Interviewer: The target is a GCN5-related N-acetyltransferase from an unclassified Clostridium: MFDLRYATHKDYNFLYELNKITMLKYIEKIWGWEENIQQKFFGDKFSHEKYKIIVYDDVDIGVVAVSTNDNSIFIEIIEILPEYQSKGIGTEIISKIIADSKNKNYSRVWLQVFKMNPAKKLYDRLGFLTKSETETHYIMELNLK

The starting minibinder is: MKITKDWKRLRVIYKGESYLLYLNKEKAQGVIIDEDTGEVVEEARNKEEVMELIMKYLQGAQI

Folding the sequences together gives this model.
């Protein structure tokens, strides 16, 4: 069972390393990874206020941020440490977001996932449909009404 | 800033809105254009600024 807590400035190192381990392979393909620049970005420009830390068995394992627009919930970011992936935890988290969105009378939940990311299969199983794509991502949505 | 055919172009979704991200690695430059209005939203003129654009605009649900 997971829990969510708001991020604080004390979560900086965790969030940096989580972003690196989950994103490095994609960013390298697009542009390249420059460690000192990436660290400076997180130190200078990263804002923690929108992020919630995913906690599982008292261990920080990930991050989530959602936003709302036009009665829709957009999952801006969800990242989970690799050792906690493929264990049903992602299903729990996304199912909770779906349930909360329904309770608040939102009309859909939507997201984007890198085309190479196996999480695409998880979203398929949860009923998300691919509605469009970019060069790098599938854009997927789940209609709640 | 002058975008030419050799620039890499990516469509990106940020906070639910669609943008075009143009990148030139040799010049260390980048531009974000609002896909709906065609207006320049952000420019990056060096490696550090380009990386900031990439990290800001290329995110998603990676679980």
């Amino acid at each position: 069972m997971f829990d969510l807590r708001y991020a604080t400035h004390k979560d900086y190192n965790f969030l940096y390393e989580l972003n690196k381990i989950t994103m490095l392979k994609y960013i390298e393909k697009i542009w390249g990874w420059e460690e000192n620049i990436q660290q400076k970005f997180f130190g200078d420009k990263f804002s923690h206020e929108k992020y919630k830390i995913i906690v599982y068995d008292d261990v920080d394992i990930g991050v989530v941020a959602v936003s709302t627009n036009d009665n829709s919930i957009f999952i801006e970011i969800i990242e989970i440490l690799p050792e906690y992936q493929s264990k049903g935890i992602g299903t729990e988290i996304i199912s909770k977001i779906i349930a909360d969105s329904k309770n608040k009378n939102y009309s859909r939940v939507w997201l984007q996932v890198f085309k190479m990311n196996p999480a695409k299969k998880l979203y398929d199983r949860l009923g998300f449909l691919t509605k469009s794509e970019t060069e790098t991502h599938y854009i997927m949505e789940l209609n709640l009404k | 800033m002058k975008i030419t055919k050799d620039w890499k172009r990516l469509r990106v979704i940020y906070k639910g809105e669609s943008y075009l991200l143009y990148l030139n690695k040799e010049k260390a430059q980048g531009v974000i254009i609002d896909e709906d209005t065609g207006e320049v939203v952000e420019e990056a003129r060096n490696k550090e600024e380009v990386m900031e654009l990439i990290m800001k605009y290329l995110q998603g649900a990676q679980i």

All structures and changes in binding here are computed predictions, and none has been checked by measurement.

What happens in the first step, with the binder mutations V50->L + Q59->Y?

Designer: The pair scores below the starting design and is dropped. Originally, V50 in the binder's helix touches target W31, while loop residue Q59 rests against target I77 and hydrogen-bonds through its backbone to target Q112 and H137. The mutant cannot be placed reliably on the target, so its contacts offer no explanation.

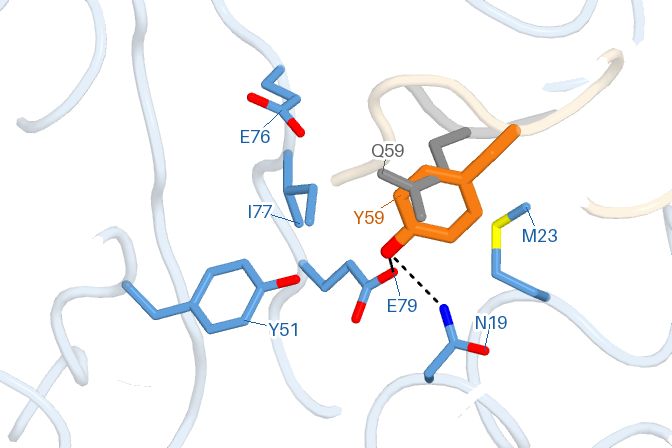
Q59->Y, with the old side chain gray, the new one orange, and target residues including E76 and I77 blue. The close-ups each come from a single predicted structure, whose polar contacts are dashed; the text goes by what most predictions agree on, which may be fewer bonds.

Interviewer: What about K15->R + M55->S?

Designer: This is predicted to bind better and becomes the running best. In a binder loop, R15 leans on target E76, which lysine only grazed, though it also sits near the like charge of target K50. In the helix, M55 lay against target I27, Q38 and F41. Serine keeps the F41 contact and hydrogen-bonds to Q38, so a small polar group may suit this spot.

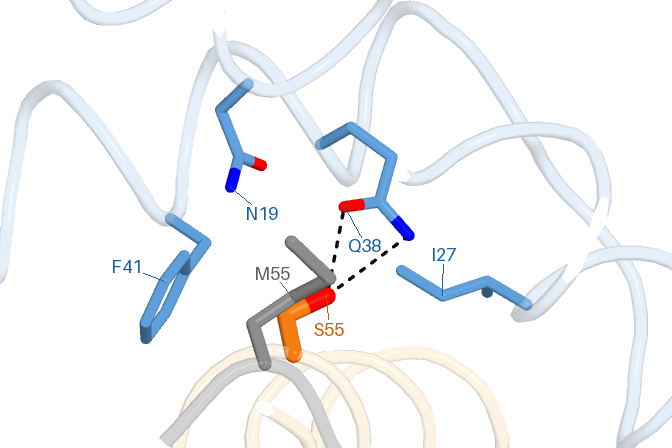
M55->S with target N19, I27, Q38 and F41.

Interviewer: And reversing one of those, with R15->K?

Designer: It scores level with the running best, so R15 stays. Lysine again only brushes target F74 and E76. Since giving up arginine's closer contact costs nothing evident, the previous gain probably comes from S55.

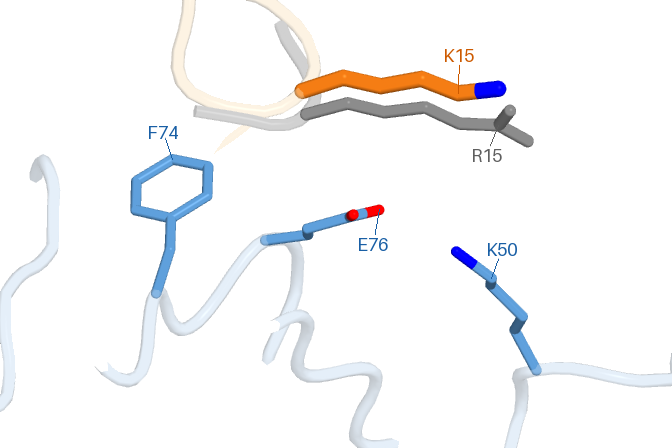
R15->K beside target K50, F74 and E76.

Interviewer: How does Q62->M fare?

Designer: Predicted binding is about unchanged, and Q62 is retained. On the binder's last strand, methionine keeps the backbone pairing with target I78. It loses the hydrogen bond to target N117 but reaches target M23 and Y26, so new nonpolar contact may offset the polar loss.

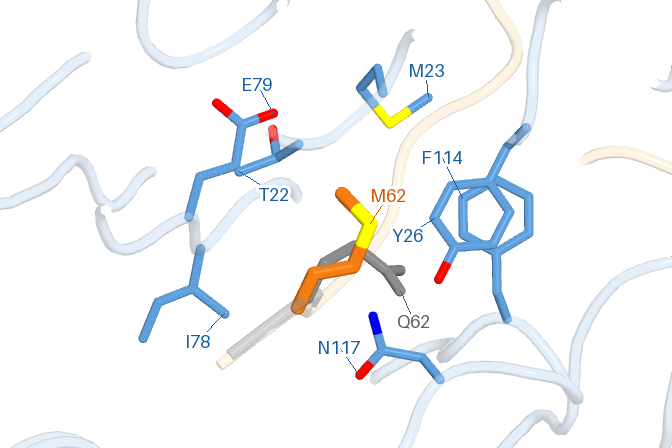
Q62->M among target M23, Y26, I78, F114 and N117.

Interviewer: What does I63->V do?

Designer: It scores about the same, and I63 remains. This terminal isoleucine nestles among target I78, I80, G90, I94 and Y123, whereas the shorter valine reaches only I78. The contacts don't explain why that loss is tolerated.

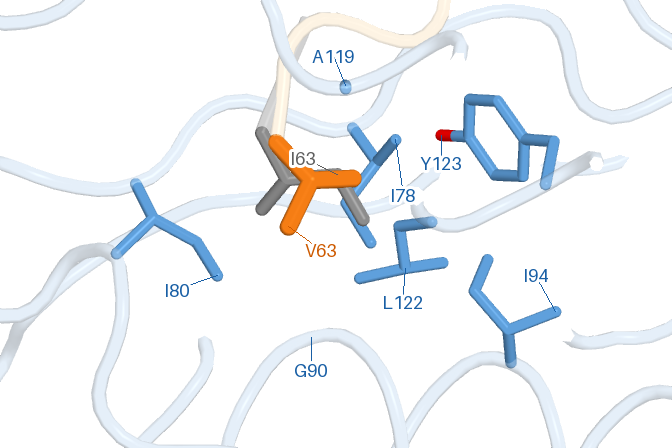
I63->V with target I78, I80, G90, I94 and Y123.

Interviewer: What comes of Q59->L?

Designer: It scores far below the running best and is discarded. Binder Q59 touches target I77 and makes a backbone hydrogen bond to target H137. With leucine, as in the tyrosine variant, no dependable bound arrangement emerges. The loop may need glutamine's shape or polarity, but that is only an inference.

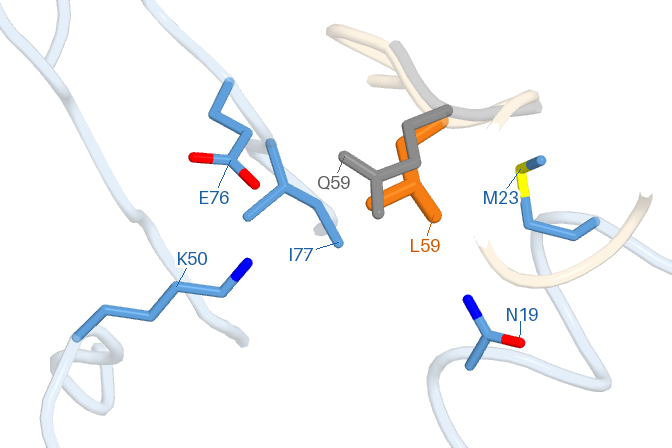
Q59->L near target N19, M23, E76 and I77.

Interviewer: How about M51->E + G60->A?

Designer: That design scores above the running best, and both mutations carry forward. In the helix, E51 keeps methionine's contacts with target W31, W33, E34 and I37, and adds hydrogen bonds to target Q38 and the E34 backbone. Glutamate can offer both a carbon stem for contact and a tip that accepts hydrogen bonds. On the last strand, A60 keeps the backbone pairing with target I78 and sets its methyl group against target F114. Either mutation, or both, could be responsible.

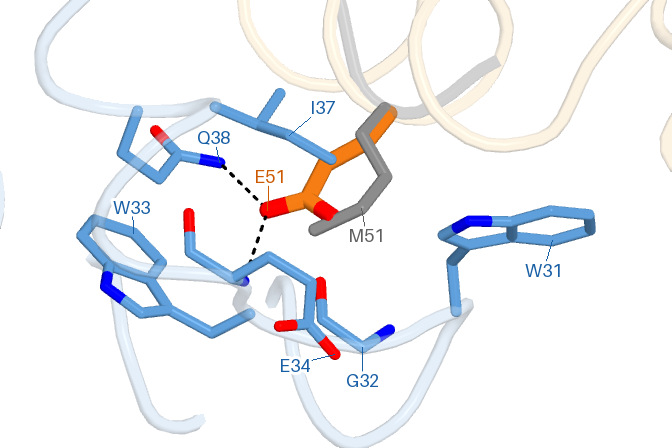
M51->E with target W31, W33, E34, I37 and Q38.

Interviewer: What is the outcome of R15->F + Q62->I?

Designer: The pair is predicted to bind far worse. Binder F15 lies against target K50 and E76. I62 adds backbone pairing with target I80 but lacks glutamine's hydrogen bonds to target N117 and the T22 backbone. Nearby, binder A60 and A61 lose their backbone bonds to target I78 and Y123, respectively. A branched side chain may shift this strand, though F15 could also contribute.

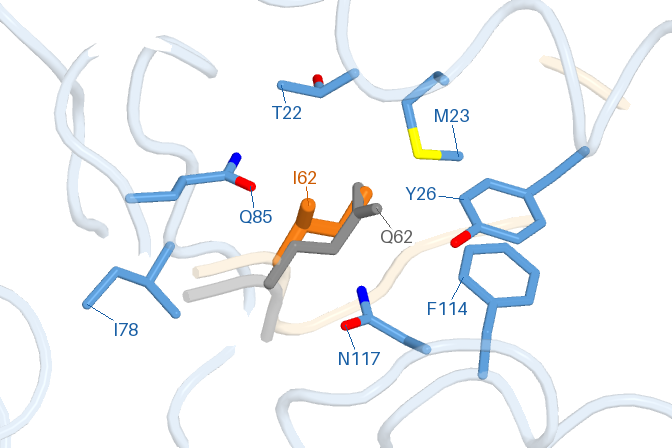
Q62->I among target T22, M23, I78, F114 and N117.

Interviewer: And Q59->K + Q62->I?

Designer: This scores far below the running best too. K59 preserves the backbone bonds to target Q112 and H137 but leaves target I77. I62 again forfeits the bonds to target T22 and N117, and here also loses target F114. Binder E51 loses its bond to the target E34 backbone as well. The blame cannot be divided between the mutations.

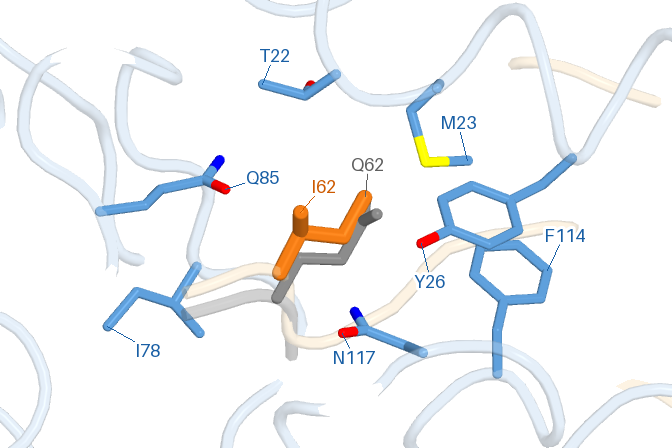
Q62->I with target T22, Y26, F114 and N117.

Interviewer: Where does E17->Q + Q62->I land?

Designer: Far below the running best. On the binder's second strand, E17 hydrogen-bonds to target N69, which Q17 hardly reaches. I62 once more lacks the bonds to target T22 and N117, and binder A61 loses its bond to target Y123. Isoleucine at 62 is the common suspect in these large drops, although it never appears alone.

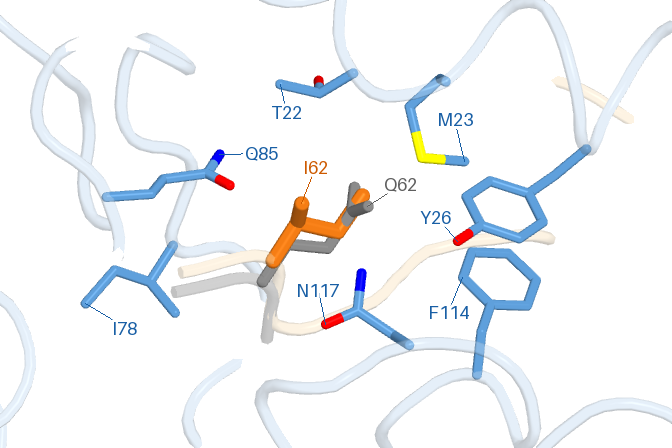
Q62->I beside target T22, M23, I78 and N117.

Interviewer: What happens with L23->Y + K25->M?

Designer: Predicted binding is much worse. Y23, on the second strand, touches target W31 as leucine did. Loop residue K25 both lay against W31 and hydrogen-bonded to its backbone, whereas methionine, lacking the amino group, makes no lasting contact. Binder E51 also loses its bonds to target E34 and Q38, suggesting that the pair unsettles this whole patch.

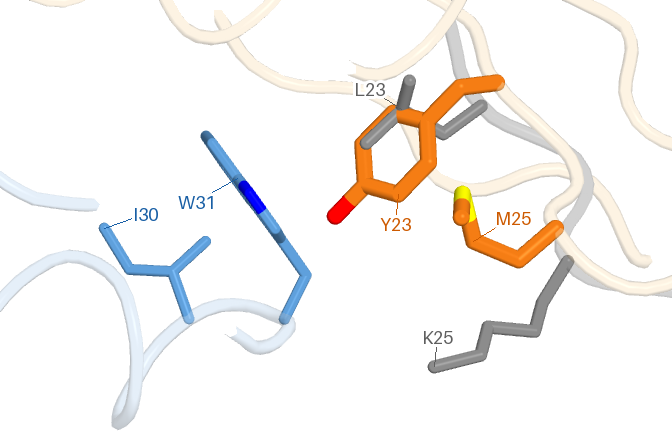
L23->Y + K25->M with target I30 and W31.

Interviewer: What about W7->F?

Designer: It scores below the running best, so W7 stays. Neither side chain in this binder loop contacts the target consistently, leaving the result unexplained. An effect on the binder's own fold is possible.

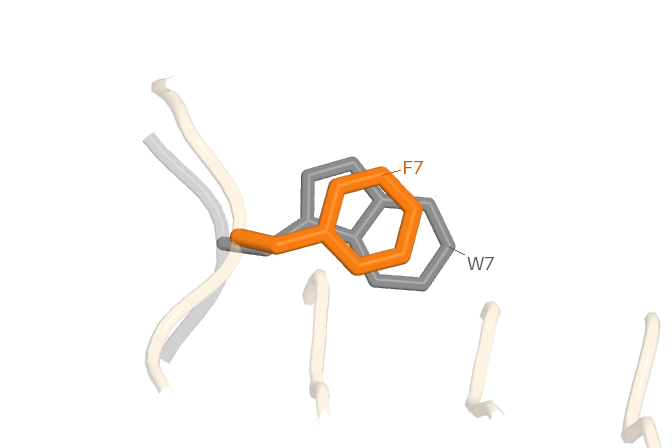
W7->F, with no target residue close enough to be drawn.

Interviewer: How does R15->K + E51->Q compare?

Designer: It is predicted to bind worse. K15 only skims target E76. Q51 keeps the hydrogen bonds to target Q38 and the E34 backbone but loses touch with target W31. Because R15->K was neutral in an earlier design, position 51 is the likelier cause. Perhaps charged glutamate accepts those bonds more strongly, or the W31 contact matters.

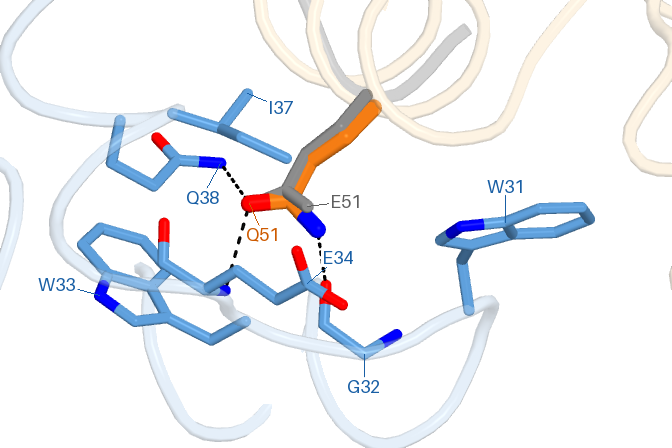
E51->Q among target W31, W33, E34, I37 and Q38.

Interviewer: And R15->E + K47->W?

Designer: Together they score below the running best. E15 turns the like-charge encounter with target K50 into a salt bridge. In the helix, W47 gives up lysine's salt bridge with target E34 and instead lies across target W31, E34 and I37. Binder E51 loses its W31 contact and its bond to the E34 backbone. The bulky ring may disturb E51, but neither mutation is isolated.

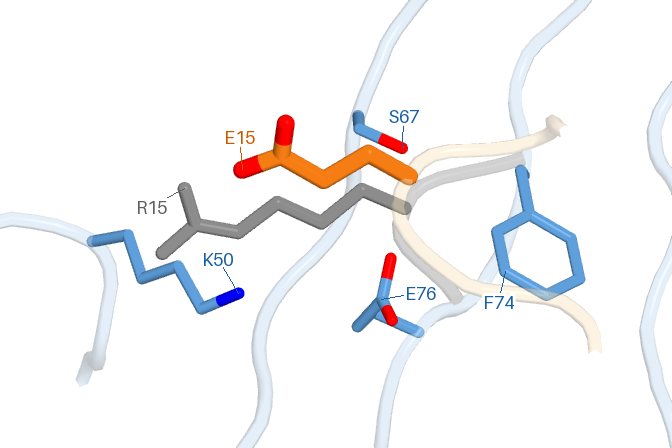
R15->E with target K50, S67, F74 and E76.

Interviewer: What does A60->S + Q62->L give?

Designer: A design predicted to bind far worse. S60 adds hydrogen bonds to the backbone of target Q112 and F114. L62 still touches target T22 and N117 but cannot hydrogen-bond to them through its side chain. Methionine was tolerated here earlier, so lost polarity alone is an incomplete explanation. Branching may fit poorly, or serine may carry its own cost.

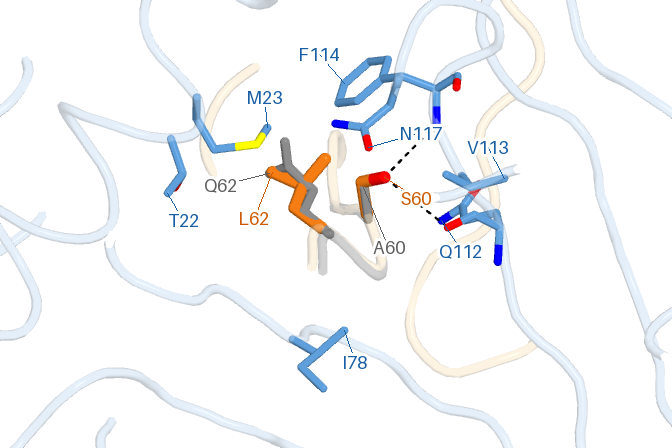
A60->S + Q62->L near target T22, I78, Q112, F114 and N117.

Interviewer: How does I13->L + E17->H turn out?

Designer: It scores far below the running best. On the first strand, L13 retains isoleucine's contacts with target F74, W110, Q112 and I139, while H17 loses the bond to target N69. That loss is a plausible cause, but leucine could also fit less snugly against the same neighbors.

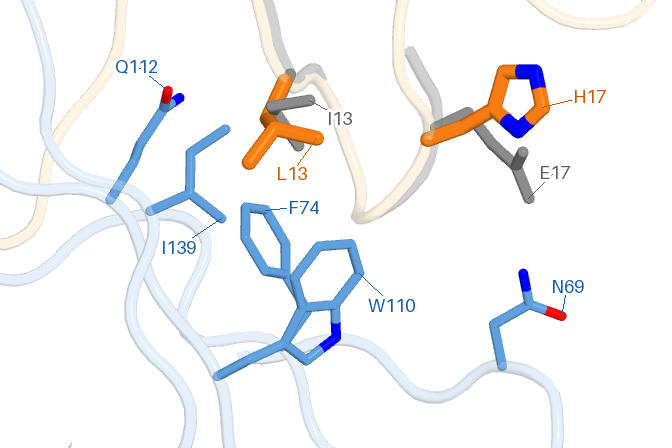
I13->L + E17->H with target N69, F74, W110, Q112 and I139.

Interviewer: What about I54->V?

Designer: This scores above the running best and is kept. In the helix, the smaller valine stays against target I30 and releases target W31, while binder L58 gains contact with target Y26 and I27. Trimming the side chain may let the neighboring loop settle closer to the target's helix.

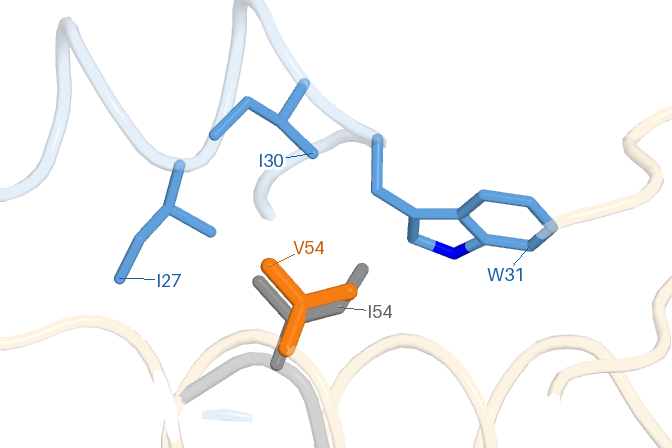
I54->V beside target I27, I30 and W31.

Interviewer: Which design is best overall?

Designer: The one carrying K15->R + M51->E + I54->V + M55->S + G60->A, which is predicted to bind far better than the start and has a confidently modelled interface.

Its sequence is: MKITKDWKRLRVIYRGESYLLYLNKEKAQGVIIDEDTGEVVEEARNKEEVEELVSKYLQAAQI

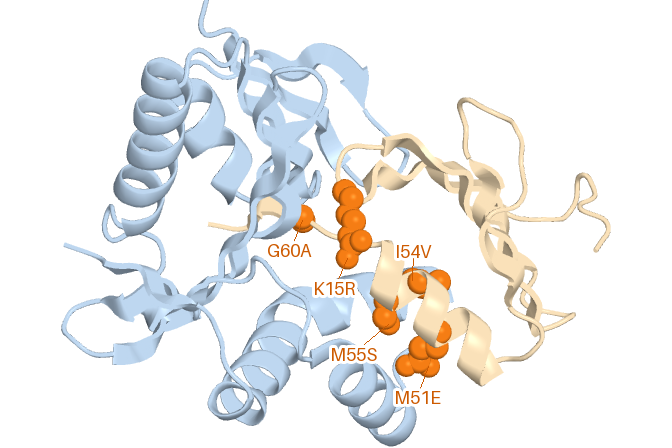
The whole final complex, with the target pale blue, the binder pale orange, and side chains that differ from the start as orange spheres.

Interviewer: What does this target want from a binder?

Designer: The predictions favor a terminal strand, binder A60 to Q62, whose backbone pairs with target I78 and Q112. They favor glutamine just before it at 59, and a long, unbranched side chain at 62, where glutamine bonds to target T22 and N117. Position 63 accepts isoleucine or valine.

Along the binder's helix, they favor glutamate at 51 and small, polar serine at 55, both bonding to target Q38. A compact valine at 54 and leucine at 58 meet the nonpolar surface around target I30. Elsewhere, the best design keeps hydrophobic I13 against target F74 and W110, acidic E17 by target N69, and K25 at target W31, though these were changed only in pairs. Arginine and lysine appear interchangeable at 15.

The predictions argue against leucine at 59 and phenylalanine at 7. With less certainty, since the evidence comes from paired mutations, they also disfavor branched side chains at 62, a bulky ring at 47, and changes that strip E51 of its charge or hydrogen bonds.